Designing a minibinder for ribonuclease VapC

A lone tyrosine supplies the only aromatic ring in a largely helical binding site on ribonuclease VapC, from unclassified Candidatus Bathyarchaeota. The structures and binding outcomes described here are all computed, with no affinity measurement behind them.

Target sequence: MTAMVLDASSLLLLIKSRGPEAANALKDAATVPLAGYEVGNALRTSVQVHHEMAPDTAETTLGNIHTCLKYMKIVDQSSLQAMTETLRTSLKHGLTYYDAAYLAVALSLGAPLITDDRHLAEAARRAGIQTADMASLTA

Starting binder, 69 residues: MFSFEPEEIDTENPEEFKKKVQKEIEKELEKELEKIKDPEDAEKKIKEYELLLAVVLTLIQLQKISLQQ

Here is the predicted structure of the unmutated complex.
């Protein structure tokens, strides 16, 4: 049973805020393939925009996050049915298709959506999905 | 269960700290595997520690990183 759906930023914040204990939470969590792309871009930004990480370190970090994702449920969204549901969610709630991907999976699984994006969280709440941000989940 | 305090992270030399932590986790796994006879249970323990190691190494690298996109 899936305990929560994490967007990319919430995945990273979970690890940062819970440390080793995040491993247990990740085994019960789901996300979407888009999260992997967003993680890759966040690492690019850390190297190229914020200059806080060396390229070799970013590659190593990507490998470790990929292992984390491997142990999560990654809900495939490549079928026409899944893409149609995502598009309908996007149009119904005024979300980008990318944000709607996370909400559509949360709806499909009947699981809470963990996000710091206020627009996405509002849409999830209107759709009957419980929401929280990582700040509210950490002590 | 493996754990450490945030103050223990060597932010000035994170590569050496990662090596130390990896070694400690691998040693703990070896001790756990000595107690296990069933190959399926051993496989489960190995996967558990693989995830733990990935989380810990990621945490060390993210300690001072902005998470803005």
């Amino acid at each position: 049973m899936t305990a929560m759906v994490l967007d990319a930023s919430s995945l990273l914040l979970l690890i940062k805020s819970r440390g080793p204990e995040a491993a247990n939470a990740l085994k019960d969590a789901a996300t979407v393939p888009l999260a992997g792309y967003e993680v890759g871009n966040a690492l690019r930004t850390s190297v190229q925009v914020h200059h806080e990480m060396a390229p070799d370190t970013a590659e190593t970090t990507l490998g470790n996050i990929h292992t984390c994702l491997k142990y999560m449920k990654i809900v495939d969204q490549s079928s026409l049915q899944a893409m149609t549901e995502t598009l309908r969610t996007s149009l119904k709630h005024g979300l980008t298709y990318y944000d709607a991907a996370y909400l559509a999976v949360a709806l499909s699984l009947g699981a809470p959506l963990i996000t710091d994006d206020r627009h996405l969280a509002e849409a999830a709440r209107r759709a009957g999905i419980q929401t929280a941000d990582m700040a509210s989940l950490t002590a | 269960m493996f754990s450490f305090e945030p103050e223990e992270i060597d932010t000035e030399n994170p590569e050496e700290f990662k090596k130390k932590v990896q070694k400690e986790i691998e040693k703990e796994l070896e001790k756990e595997l000595e107690k296990i006879k069933d190959p399926e249970d051993a496989e489960k323990k190995i996967k558990e520690y693989e995830l733990l190691l990935a989380v810990v190494l990621t945490l060390i690298q993210l300690q001072k990183i902005s998470l803005q996109q």

The binder lays its second helix across this site, from target Y71 past P20 and I15 to L12. Each round alters the incumbent, the best design so far.

Problem: Binder L67 rests against target L12 and L13. What does L67->K do?

Solution: Predicted binding is stronger, and K67 is carried forward. The lysine finds no lasting partner, but nearby contacts rearrange. Binder S66 and Q69 form hydrogen bonds to target K16 and E52, respectively, replacing backbone bonds to those residues, and binder Q61 reaches target M53. The benefit may therefore be indirect.

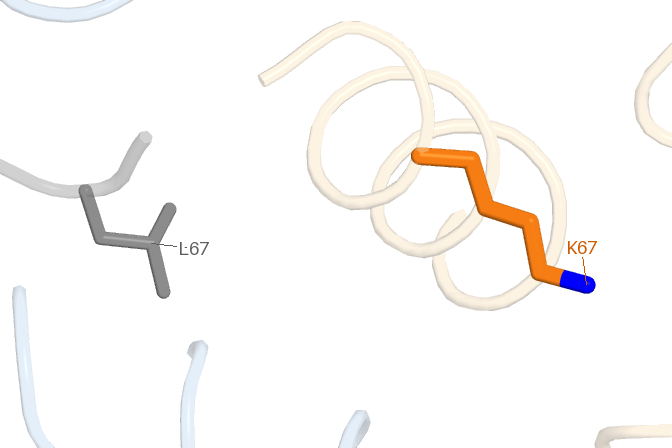
L67->K, with the old side chain (gray) overlaid on the new pose (new side chain orange); target residues, otherwise blue, are too distant to draw. These views use one predicted model apiece and draw its polar contacts as dashes; the text counts only contacts that most of the models share.

Problem: Binder F4 lies by target P20, and binder K47 leans on target Y71. How does F4->Y with K47->I fare?

Solution: The pair is predicted to be harmful and is dropped. Binder Y4 only grazes target P20, while I47 still meets the target's ring. These contacts do not reveal which swap is responsible.

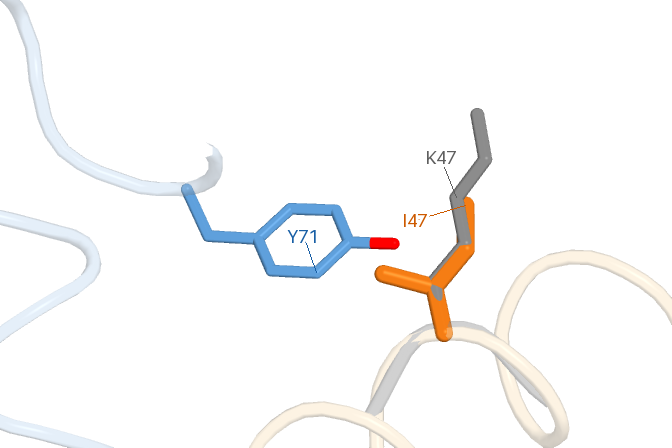
K47->I beside target Y71.

Problem: Binder E48 brushes target K27, and binder V56 sits on target P20. What follows from E48->R with V56->I?

Solution: This design is predicted to bind worse, so the incumbent stays. Binder I56 keeps its partner. Binder R48 hydrogen-bonds to target N24 but brings positive charge near target K27, which loses contact with binder L51. Repulsion is a plausible cause, though the swaps are not tested separately.

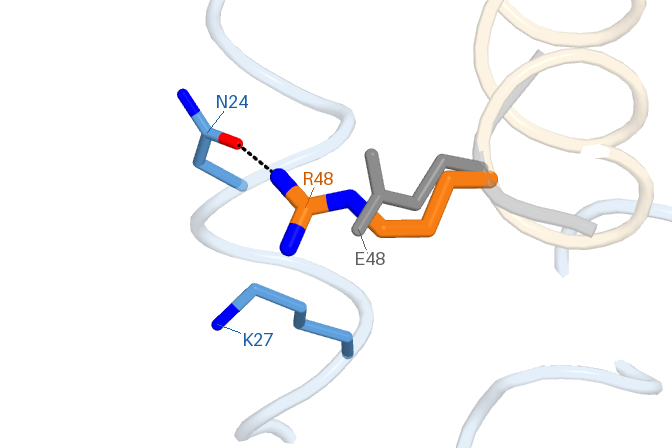
E48->R with target N24 and K27.

Problem: Binder F4 neighbors target P20, while binder Q61 touches target M53, T57 and T61. What about F4->M with Q61->E?

Solution: The result is expected to be a stronger binder and becomes the incumbent. Binder M4 skims target P20, and binder E61 retains only target T57. Meanwhile, binder F2 settles on target P20 and binder L62 on target I15. This added nonpolar packing may explain the gain, which belongs to the pair.

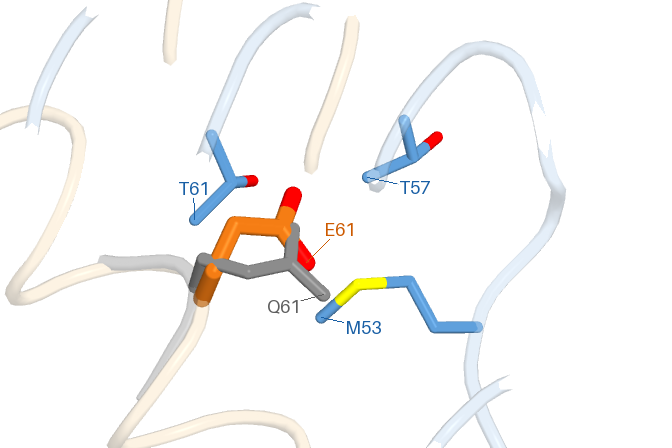
Q61->E with target M53, T57 and T61.

Problem: Binder A54 sits against target N64 and T67. What is the effect of A54->D?

Solution: Predicted binding is much weaker, and alanine stays. The binder adopts a different pose, with D54 hardly reaching target T67. A spot that suits a methyl group probably cannot accommodate a larger, charged group that needs water.

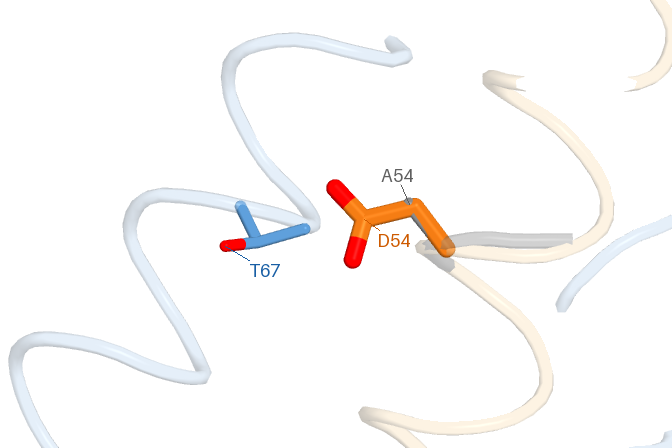
A54->D near target T67, with the old binder overlaid on the new pose.

Problem: Binder K18 lightly touches target T57 and T60, and binder L51 nestles among target A23, K27, C68 and Y71. How do K18->R and L51->I perform together?

Solution: They are predicted to be very harmful, and neither is kept. Binder R18 has no stable contact, I51 meets only target L26 and Y71, and binder E50 loses its salt bridge to target K70. Isoleucine branches closer to the backbone and may fit leucine's niche poorly, but the arginine could also contribute.

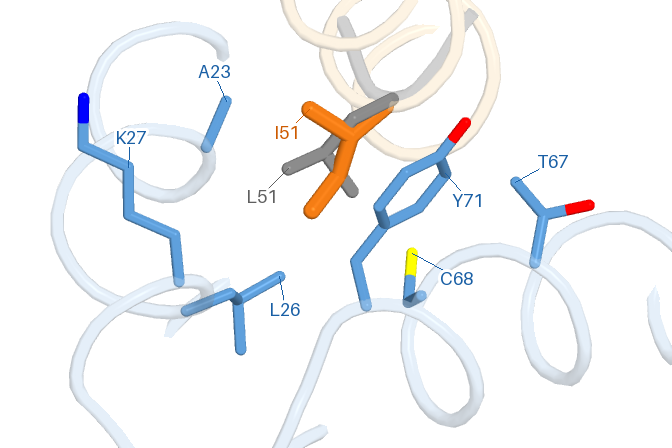
L51->I among target A23, L26, K27, C68 and Y71.

Problem: Binder E50 lies against target T67 and Y71, hydrogen-bonds to that tyrosine and forms a salt bridge with target K70. What does E50->D change?

Solution: The swap is predicted to be harmless but no improvement, so E50 remains. The shorter aspartate loses target T67 yet preserves the ring contact and both polar links, which likely matter more.

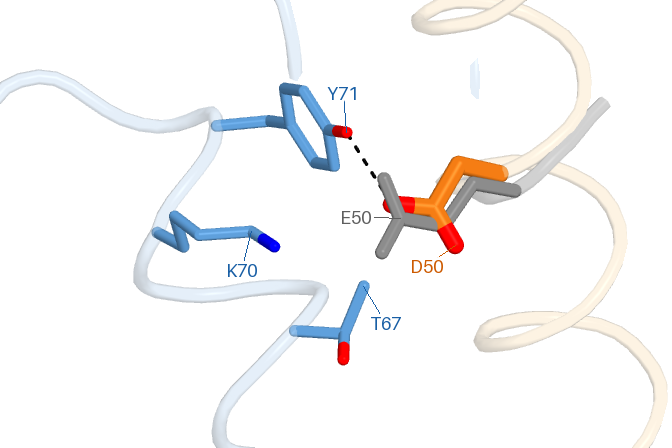
E50->D with target T67, K70 and Y71.

Problem: Binder V55 contacts target I15 and A23, and binder E61 contacts target T57. What happens with V55->Y and E61->R?

Solution: This is expected to be a far weaker binder and is set aside. The pose shifts, placing binder Y55 against target I15, T61 and I65. Binder R61 reaches target A42, T45 and H50 and forms a salt bridge with target E52, while binder F2, E50 and L51 lose packing contacts. The added bulk may push the helix out of place.

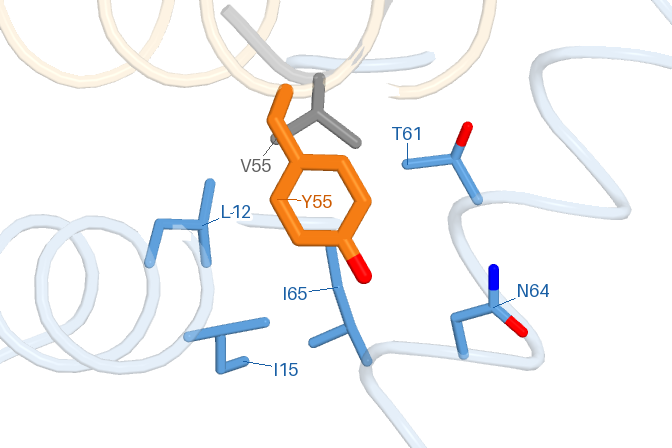
V55->Y near target I15, T61 and I65, with the old binder overlaid on the new pose.

Problem: Binder E26, on the first helix, has no persistent target contact. Does E26->I matter?

Solution: Predicted binding is essentially unchanged, and the incumbent stands. Isoleucine does not engage the target either, which probably explains the indifference.

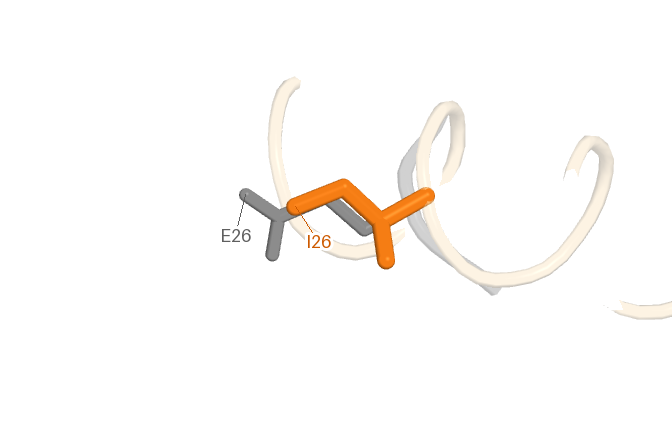
E26->I, with no target residue near enough to draw.

Problem: Binder V55 touches target I15 and A23, and binder L57 touches target N64. How does V55->T with L57->Q turn out?

Solution: The variant is predicted to bind worse and is not retained. In a different pose, binder T55 meets target I15 and I65 and hydrogen-bonds to target N64, while binder Q57 hydrogen-bonds to target R18. The new bonds apparently do not repay the loss of nonpolar surface.

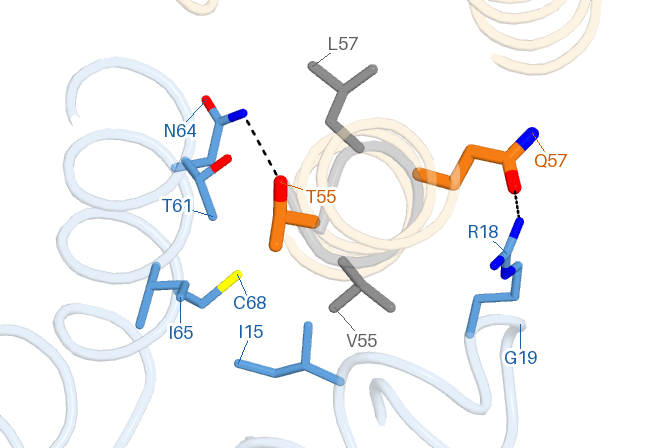
V55->T and L57->Q with target I15, R18, N64 and I65.

Problem: Binder K47 and E50 both meet target Y71, and E50 also engages target T67 and K70. What comes of K47->E with E50->D?

Solution: The combination is predicted to be harmless, without displacing the incumbent. Binder E47 stays on the ring, and D50 again gives up target T67 while holding its polar links. The important interactions seem to survive.

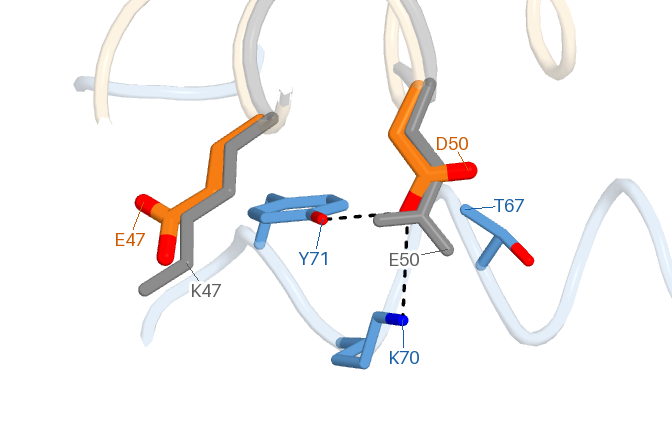
K47->E and E50->D with target T67, K70 and Y71.

Problem: With binder K47 resting on target Y71, what does K47->E do alone?

Solution: Predicted binding is about the same, so K47 stays. Glutamate also lies against the tyrosine, suggesting that this contact depends little on the sign of the charge.

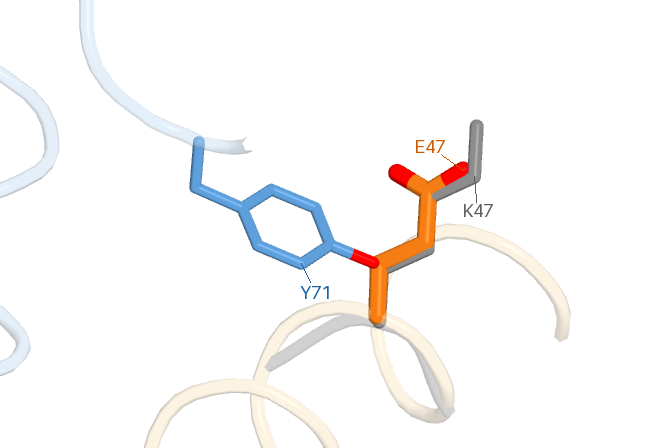
K47->E beside target Y71.

Problem: Binder K18 makes only glancing contact with target T57 and T60. How does K18->M fare?

Solution: It is predicted to be harmful, and lysine is retained. Methionine has no steady target partner. Binder L62 trades target I15 for K16, and binder L51 gains target L26. Losing the I15 contact may matter, but the local contacts offer no clear explanation.

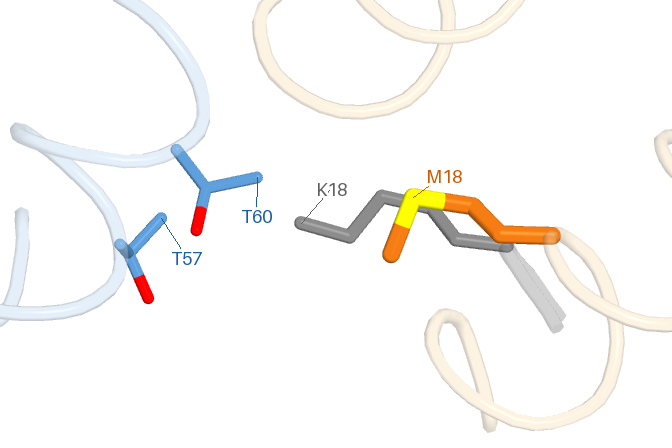
K18->M with target T57 and T60.

Problem: Binder L52 and V56 both press on target P20. What results from L52->Y with V56->T?

Solution: The design is predicted to bind far worse and is discarded. Binder Y52 still covers the proline, but T56 scarcely reaches it. More polar side chains may suit this nonpolar ring poorly, although neither swap can be blamed alone.

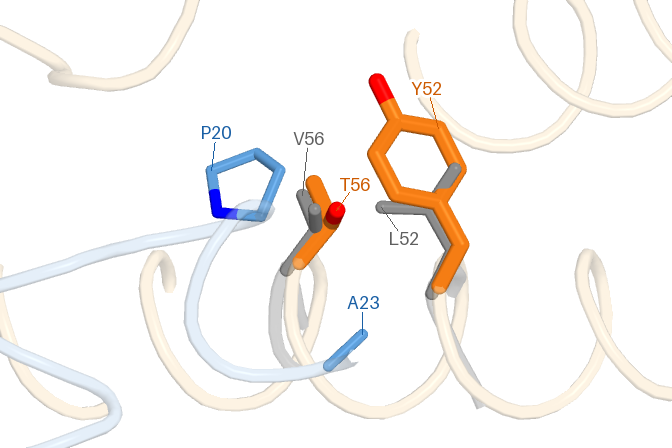
L52->Y and V56->T with target P20 and A23.

Problem: Binder L62 tucks against target L12 and I15. What does L62->N do?

Solution: Predicted binding is far weaker, so leucine stays. No reliable pose emerges from which to read contacts. A polar amide is presumably a poor match for these hydrocarbon side chains.

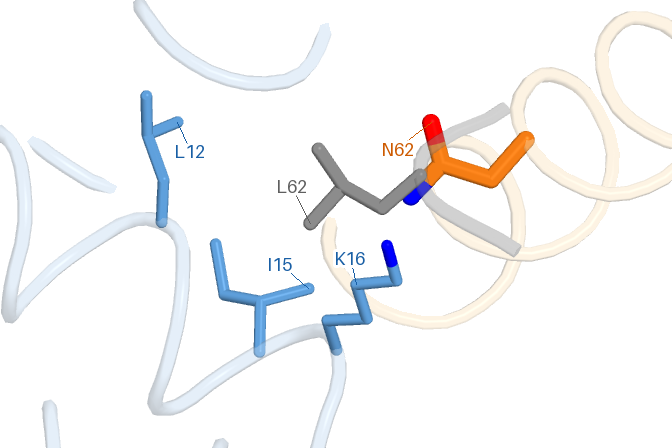
L62->N with target L12, I15 and K16.

Problem: At the same contact with target L12 and I15, what about binder L62->W?

Solution: This too is expected to be a much weaker binder, and the incumbent holds. Tryptophan touches target L12, I15 and K16. Despite some new packing elsewhere, binder F2 leaves target P20, and binder E50 loses target T67 and its salt bridge to K70. The large ring probably disturbs the fit along the helix.

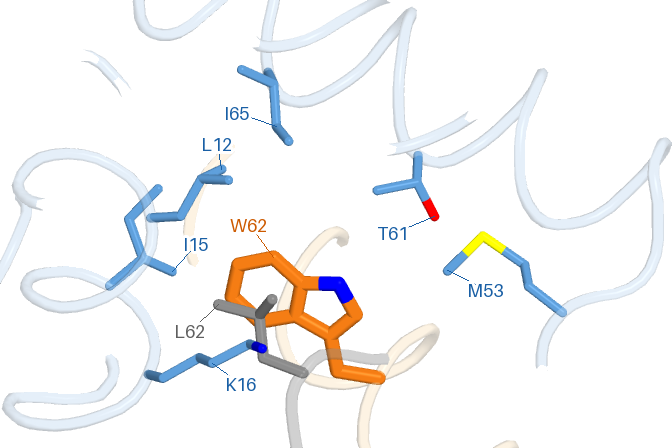
L62->W with target L12, I15, K16 and M53.

The best design overall carries L67->K, F4->M and Q61->E. It has a confidently modelled interface and is predicted to bind far better than the start.

Final sequence: MFSMEPEEIDTENPEEFKKKVQKEIEKELEKELEKIKDPEDAEKKIKEYELLLAVVLTLIELQKISKQQ

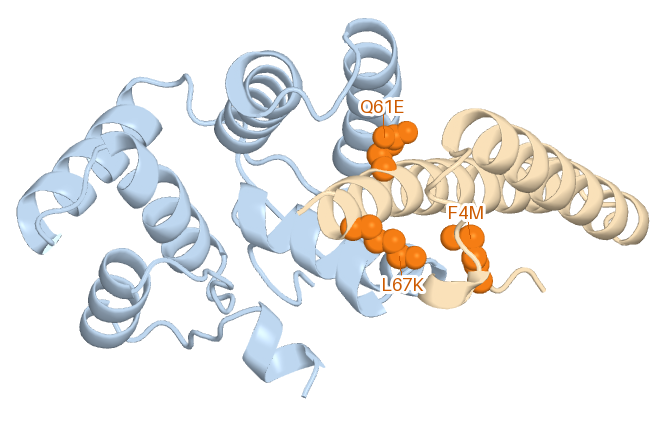
The final complex, with the target pale blue, the binder pale orange and the changed side chains as orange spheres.

The predictions favor a binder helix with a closely fitted, mostly aliphatic face: L51 between target A23 and Y71, a small A54 against target N64 and T67, V55 and L59 on target I15, L52 and V56 on target P20, and a medium-sized nonpolar L62 at target L12 and I15. An acid at binder position 50, either glutamate or aspartate, pairs with target K70 and Y71, while binder position 47 accepts either charge.

They also favor keeping binder K18 and K67, along with M4 and E61 as a pair. They argue against aspartate at binder position 54 and a polar or oversized residue at 62. Less certainly, since those swaps come in pairs, they discourage extra bulk or polarity at binder positions 52, 55 and 56, isoleucine at 51, and positive charge beside target K27.